The target was FlgA, the flagella basal body P-ring formation protein from Campylobacter.

Target sequence: MKIIFLILFTLLNFSQASNLELVKIALEKEFKNNFPKIIISQIDLKAKSLPKDFEQYTLLRIANGRFNQAQGFLRAEFKTPQNIQKNIFFRYFIQANLEVLKSQRIIKKGDKLKPFDYKNVLIDFNKVPLNALTLDDANNLTAKSNINKNRILKTNMFKITALIHKNDPIIGVLSEGNVDVLIELIALQNGNMGEKIRAKNKEGKVMQGIIIGKNRMILQ

Starting minibinder sequence: MSKKKEEAAKKFIEKAFEKGGLSDQQLYELFRETWKEYGLGDDPDEILAFFAYAYHKYMEIKKARQ

Backbone model:
Amino acid sequence: MKIIFLILFTLLNFSQASNLELVKIALEKEFKNNFPKIIISQIDLKAKSLPKDFEQYTLLRIANGRFNQAQGFLRAEFKTPQNIQKNIFFRYFIQANLEVLKSQRIIKKGDKLKPFDYKNVLIDFNKVPLNALTLDDANNLTAKSNINKNRILKTNMFKITALIHKNDPIIGVLSEGNVDVLIELIALQNGNMGEKIRAKNKEGKVMQGIIIGKNRMILQ
Amino acid sequence: MSKKKEEAAKKFIEKAFEKGGLSDQQLYELFRETWKEYGLGDDPDEILAFFAYAYHKYMEIKKARQ
Repeated sequence: MKIIFLILFTLLNFSQASNLELVKIALEKEFKNNFPKIIISQIDLKAKSLPKDFEQYTLLRIANGRFNQAQGFLRAEFKTPQNIQKNIFFRYFIQANLEVLKSQRIIKKGDKLKPFDYKNVLIDFNKVPLNALTLDDANNLTAKSNINKNRILKTNMFKITALIHKNDPIIGVLSEGNVDVLIELIALQNGNMGEKIRAKNKEGKVMQGIIIGKNRMILQ
Repeated sequence: MSKKKEEAAKKFIEKAFEKGGLSDQQLYELFRETWKEYGLGDDPDEILAFFAYAYHKYMEIKKARQ
């Protein structure tokens, strides 16, 4: 009897997050969806007034169309104990950091972005421009215009470069049992990661493969 | 509520229906613009509070038209 009461008492003492904490958790999730590598240290919410029975509401979702700036507003959709849907608006403020790429030399129009062109810097998210380029997205890019050094790189400064150009020397990988056979080929088409292209060997035999990297494809 | 603030909310709602299809963020920016046109200041806490009021009215009218 005493052990049963102790177990039941401990189960009843599980703390529930306040509705403010639930909104903060939802907001953090939205930011991590938009910026997977974001480091959030603080979330603050502000409302001019809250209903007296606010803690009796059930959070359904949050929205505002975007969660891409260090401060703004959100609309929190709640259901009241009377089963009425209500919106509550908060100003939000996050303290966060994000690693972004900064040019360390001039990058000329038409140049492919290379690792020596940039450095990875951790900056206050409040100073991160829209569409800032991150290390995970730095591959296969060509500058649309000249970029001076010491500039935060943005995705709209680049276009996707074809990984393989027609007439490029490339390596076809053919898996045979326990070994990979490497075959020297000439690409017959331009292509990017995951695309199927034609290529020819030195005898002129045409093969097809799926691009798996710079100058490489898996033969099919 | 001041007569000016009520007029700004009504004007916001009129503009929101004229443009149609606005996101929450676009509605907020439209409200902020309208608020400034009416000379109501730039206090972000006050702007958001009255946006919440105007948004509620906008959504009620929108639902009634469906």

All the structures and effects on binding described here were computed, and none was measured.

## Round 1: T34V

T34V replaced a hydroxyl with a methyl group in the binder's helix 2, where the threonine had no consistent contact with the target. After this substitution, the binder was predicted to show about the same affinity as the starting design. The valine also stayed clear of FlgA, which probably explains the indifference. The starting design was retained.

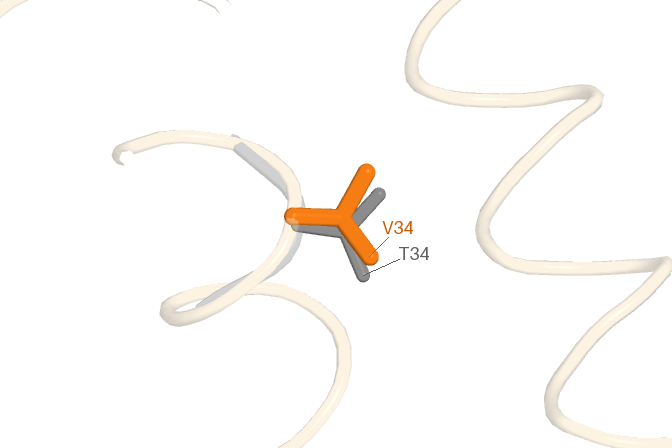
T34V, with no target residue near enough to draw; close-ups show the old side chain in gray, the new one in orange and target residues in blue. The close-ups each come from a single predicted structure, whose polar contacts are dashed; some don't hold up in repeat predictions, and the text doesn't count them.

## Round 2: S23N

S23N changed a loop residue just ahead of the binder's helix 2, where the serine made no lasting contact with FlgA. It made predicted binding stronger, and this variant became the best design so far. The asparagine had no regular partner on the target either, so its contacts do not explain the gain.

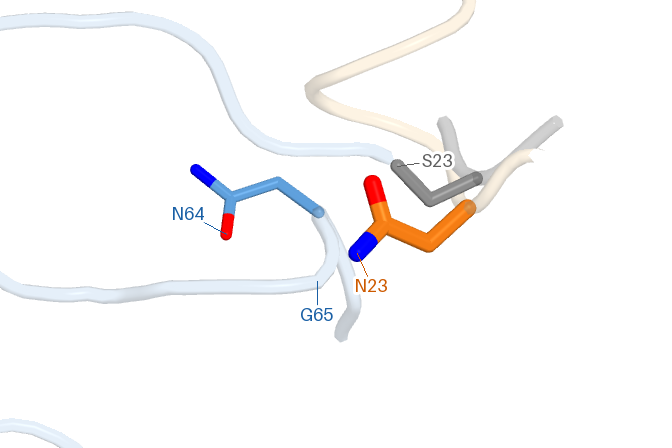
S23N beside target residues N64 and G65.

## Round 3: F51D

F51D put an aspartate in the binder's helix 3, replacing a ring that rested against target F73 and F89. It was predicted to weaken binding greatly and was dropped. The variant could not be placed reliably on FlgA. A likely reason is that a short, charged side chain covers little aromatic surface and is costly to remove from water.

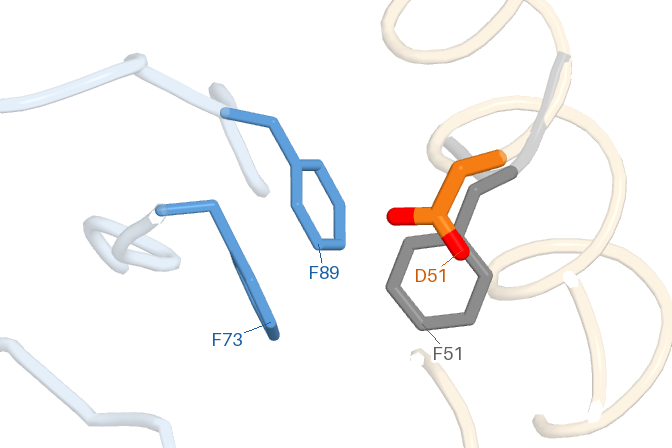
F51D laid onto the earlier design's pose, with target F73 and F89.

## Round 4: D45R and L48V

D45R and L48V came together in helix 3. Binder D45 had formed salt bridges with target K46 and R91, while L48 sat against target F73, F89, F90 and R91. The predicted effect was much weaker binding, and neither was kept.

No dependable binding arrangement emerged. Arginine would bring a positive charge to an already positive patch, and valine would reach less far than leucine, but the loss cannot be assigned to either alone.

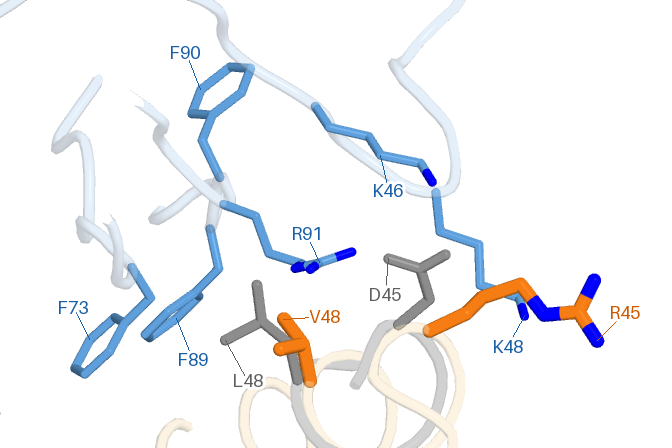
D45R and L48V laid onto the earlier design's pose, with target K46, K48, F73, F89, F90 and R91.

## Round 5: N23A

N23A trimmed the binder's loop asparagine, which had no stable target contact, to a methyl group. Afterward, the binder showed a loss in predicted affinity relative to the best design so far, so N23 stayed.

Alanine did not engage the target either, but the backbone hydrogen bond between binder Q25 and target N64 disappeared. This suggests that a loop residue can matter by influencing how the neighboring helix is presented.

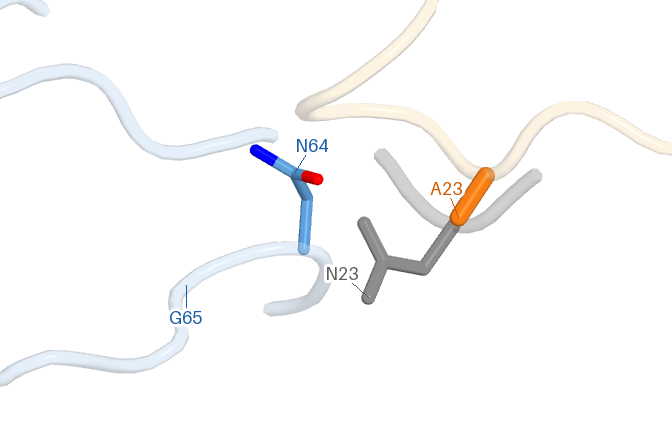
N23A beside target N64 and G65.

## Round 6: F51H and Y55D

F51H and Y55D changed two aromatic residues in helix 3. Binder F51 had lain against target F73 and F89, and Y55 against target R75 and F89, with a hydrogen bond to R75. The pair made modelled binding far weaker and was discarded.

The binder's position became too uncertain to read contacts from. Histidine is more polar than phenylalanine, and aspartate has no ring, so either or both may have spoiled the packing around target F89.

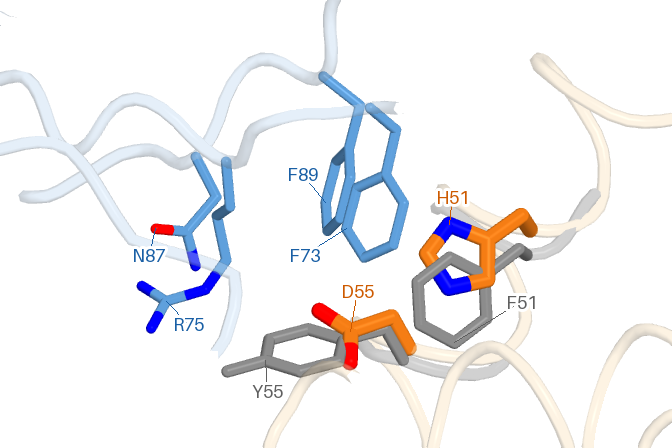
F51H and Y55D laid onto the earlier design's pose, with target F73, R75, N87 and F89.

## Round 7: N23Y

N23Y placed a large aromatic side chain in the binder's loop, where asparagine had lacked a regular target partner. It was predicted to weaken binding sharply and was not carried forward.

The tyrosine leaned on target G65, and binder Q25 gained a contact with target F73. These additions do not account for the loss, and they show that touching more of the target need not improve a prediction.

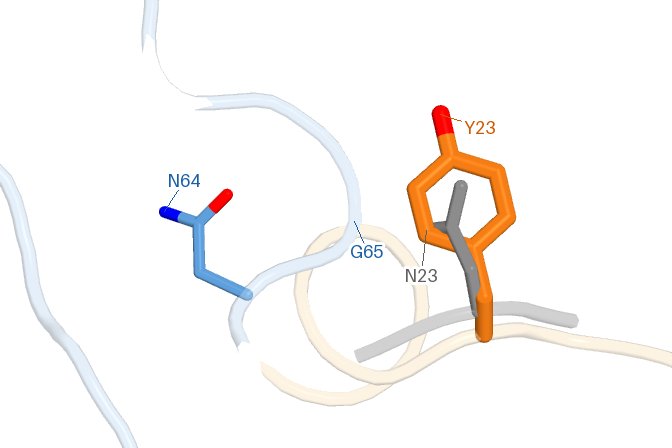
N23Y beside target N64 and G65.

## Round 8: F51L

F51L exchanged the binder's ring against target F73 and F89 for a smaller, branched hydrocarbon. The expected effect was much weaker binding, and F51 remained.

The calculation gave no trustworthy placement for this variant. Since leucine fared badly, as aspartate had, hydrophobicity alone seemed insufficient here. The size and flat face of phenylalanine probably suited the target's rings.

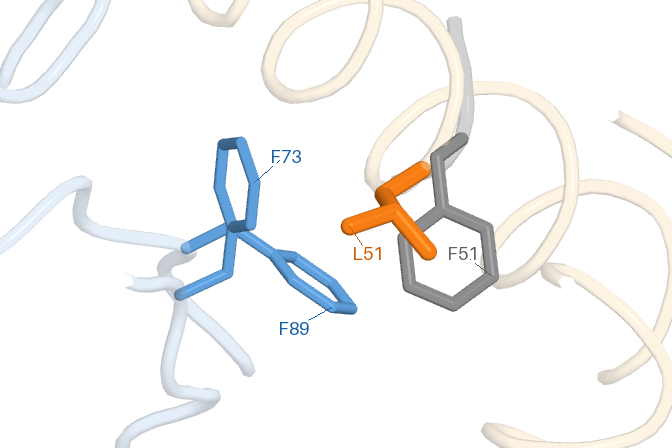
F51L with target F73 and F89.

## Round 9: L48F

L48F enlarged the helix 3 leucine that nestled among target F73, F89, F90 and R91. After the substitution, computed affinity fell far below that of the best design so far, and leucine was retained.

The bound arrangement was uncertain. Although phenylalanine is chemically compatible with aromatic neighbors, its rigid ring may have fitted this space poorly.

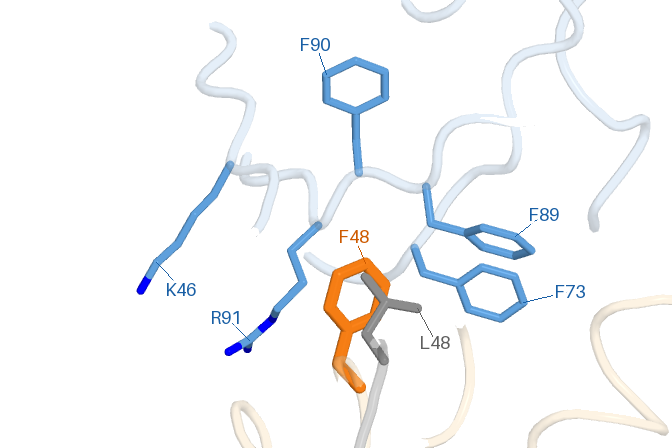
L48F with target K46, F73, F89, F90 and R91.

## Round 10: D24A

D24A removed a carboxylate from the start of the binder's helix 2, where the aspartate touched target N64 and formed a salt bridge with target R75. It made predicted binding much weaker and was set aside.

No convincing complex was obtained. Alanine cannot pair with arginine, so the salt bridge was plausibly an important anchor for this end of the helix.

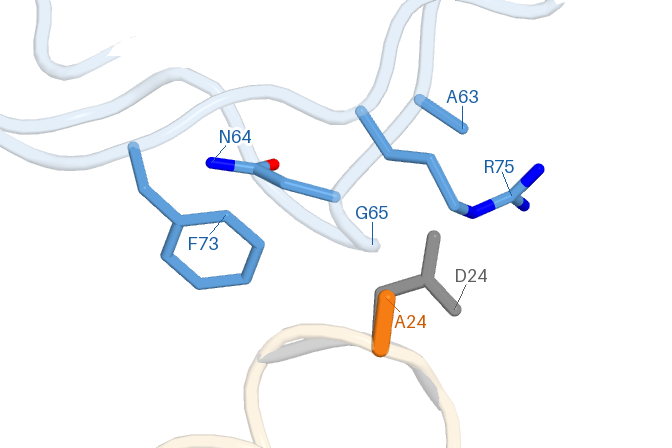
D24A laid onto the earlier design's pose, with target A63, N64, G65, F73 and R75.

## Round 11: Q25Y

Q25Y altered a helix 2 residue whose backbone was hydrogen bonded to the backbone of target N64. It was predicted to strengthen binding and joined S23N in the best design so far.

Tyrosine preserved the backbone bond, and it also lay against target R66 and hydrogen bonded to it. The gain probably came from this pairing, since tyrosine offers arginine both a flat surface and a polar group.

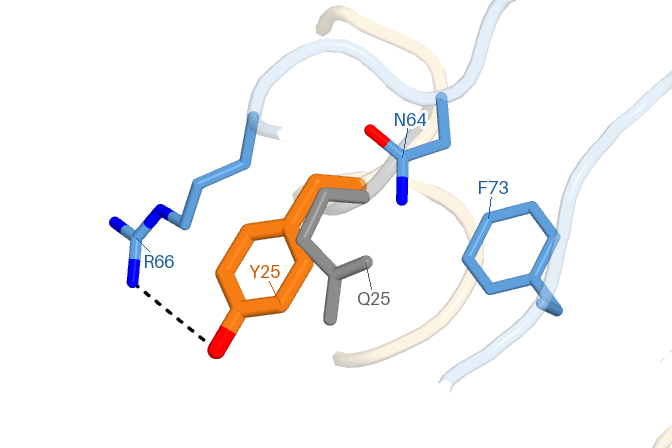
Q25Y with target N64, R66 and F73.

## Round 12: R32K

R32K swapped one positive side chain for another at a helix 2 position with no persistent target contact. Its likely effect was that binding became neither stronger nor weaker, and R32 stayed. Lysine found no partner on FlgA either, and preserving the charge presumably left little to disturb.

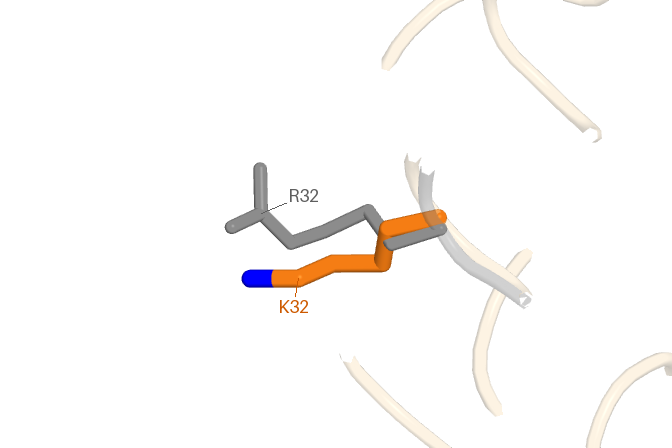
R32K, with no target residue close enough to be drawn.

## Round 13: L48F

L48F was now made in the binder carrying Y25, replacing the leucine that contacted target F73, F89, F90 and R91. The variant showed a large loss in predicted affinity against the best design so far and was dropped. As before, it could not be positioned with confidence, so the added contact with target R66 apparently did not compensate.

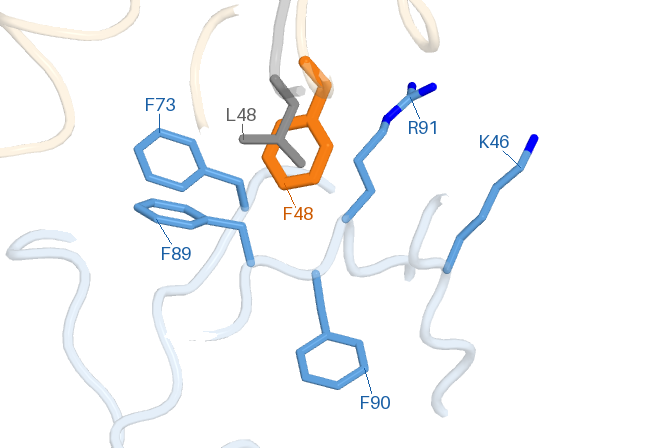
L48F among target K46, F73, F89, F90 and R91.

## Round 14: D45E and L48Y

D45E lengthened the binder acid that paired with target K46 and R91, while L48Y replaced the leucine against target F73, F89, F90 and R91. Together they made computed binding far weaker, and both were discarded.

The new contacts could not be determined reliably. Glutamate kept the charge, and the L48F results cast suspicion on the tyrosine ring, but neither substitution was tested alone.

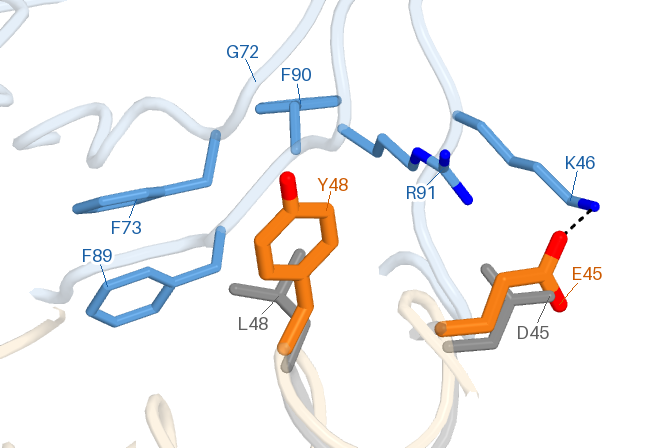
D45E and L48Y with target K46, G72, F73, F89, F90 and R91.

## Round 15: N23I

N23I put a branched hydrophobic residue in the binder's loop, where asparagine by now just grazed target G65. It was predicted to leave binding essentially unchanged, so N23 was kept.

Both the isoleucine and binder Y25 settled against G65, with no evident benefit. In this background, then, position 23 did not seem to require a polar side chain.

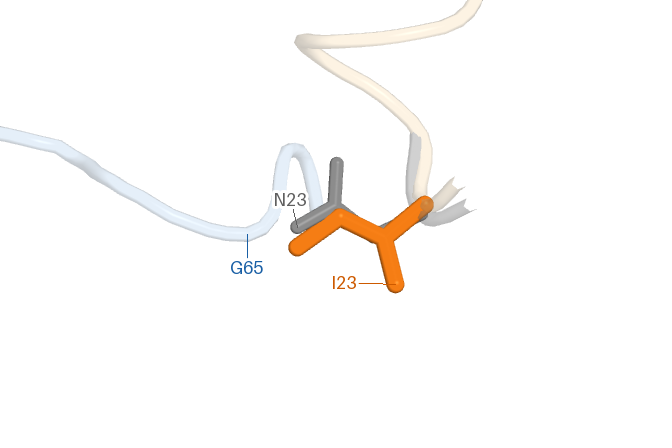
N23I beside target G65.

## Round 16: F50V and H56D

F50V and H56D changed two helix 3 residues, neither of which had been in regular contact with FlgA. The predicted effect was stronger binding, and both entered the best design so far.

V50 remained out of contact, D56 formed a hydrogen bond to target N87, and binder E46 gained a salt bridge with target K48. These polar contacts may explain the improvement, although the contributions of the two substitutions cannot be separated.

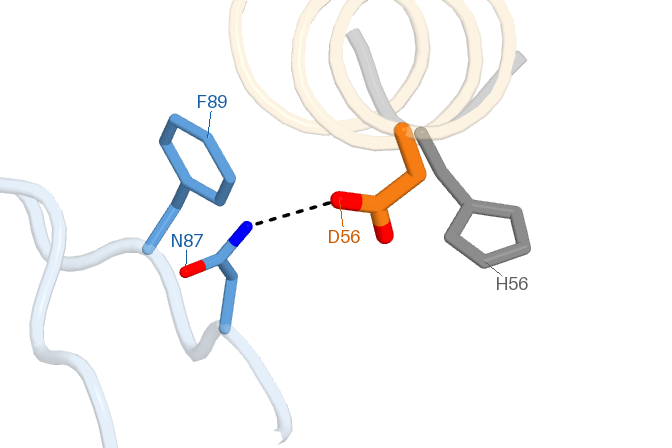
H56D with target N87 and F89.

## Round 17: L48F

L48F was applied to the binder containing V50 and D56, whose leucine still met target F73, F89, F90 and R91. After the substitution, modelled affinity was far lower than in the best design so far, and L48 stayed.

This time the contacts could be read. Phenylalanine touched the same residues as leucine, but binder Y25 lost its hydrogen bond to target R66. The larger ring may have shifted the binder enough to disturb another part of the interface.

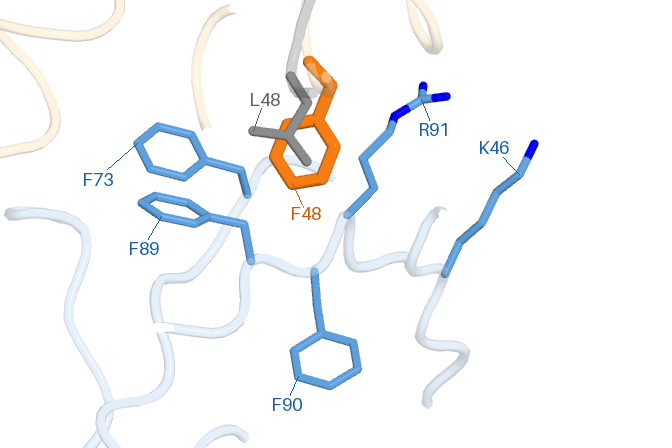
L48F alongside target K46, F73, F89, F90 and R91.

## Round 18: L48F and Y55H

L48F was combined with Y55H. Binder L48 had contacted target F73, F89, F90 and R91, while Y55 had rested on target F89 and R75 and hydrogen bonded to the latter. The pair made predicted binding much weaker and was not kept.

F48 retained the leucine's partners, but H55 reached only F89. Binder D24 gained contact with target F73, while binder P44, E46 and D56 lost their respective contacts with target R91, K48 and N87. Losing the tyrosine's hold on R75 may have hurt, but L48F alone had already caused a large predicted loss.

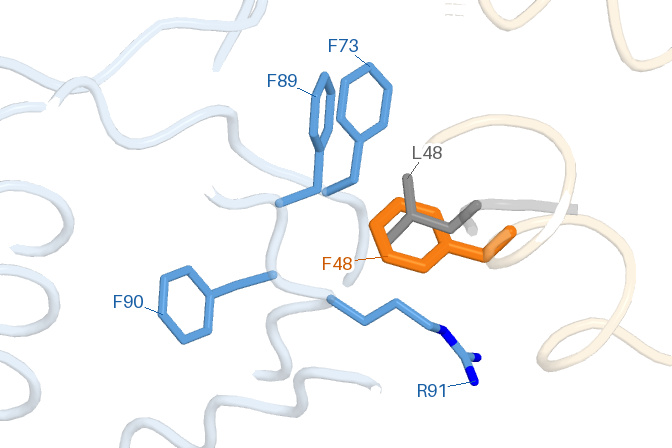
L48F with target F73, F89, F90 and R91.

## The best design and what FlgA favors

The best design overall came from round 16 and carried S23N, Q25Y, F50V and H56D. It was predicted to bind far better than the starting design, with a confidently modelled interface.

Final sequence: MSKKKEEAAKKFIEKAFEKGGLNDYQLYELFRETWKEYGLGDDPDEILAVFAYAYDKYMEIKKARQ

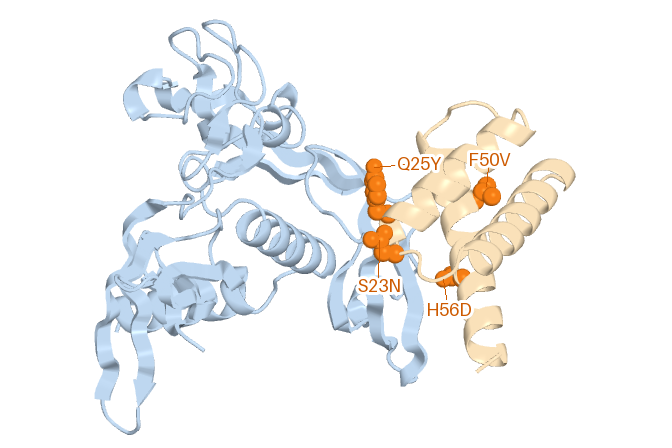
The whole final complex, with the target in pale blue, the binder in pale orange and side chains that differ from the start as orange spheres.

The predictions favored a closely fitted hydrophobic center over target F73, F89 and F90, with leucine at binder position 48 and phenylalanine at 51. Binder Y28, A52 and Y55 completed this surface, with Y55 also hydrogen bonding to target R75, although the first two were never varied and Y55 never alone.

Around that center, the favored design matched acidic side chains to the target's positive charges: binder D24 to R75, D45 to K46 and R91, and E46 to K48. Of these, D24 had the clearest support. Tyrosine was preferred over glutamine at binder position 25, facing target R66, and D56, introduced together with V50, reached target N87. In the binder's loop, asparagine served well at 23, and isoleucine did about as well.

The predictions argued against an aromatic ring at binder position 48, leucine or aspartate at 51, removing the acid at 24, and alanine or tyrosine at 23. Reversing the charge at 45 also looked risky, though it was only tried alongside a substitution at 48.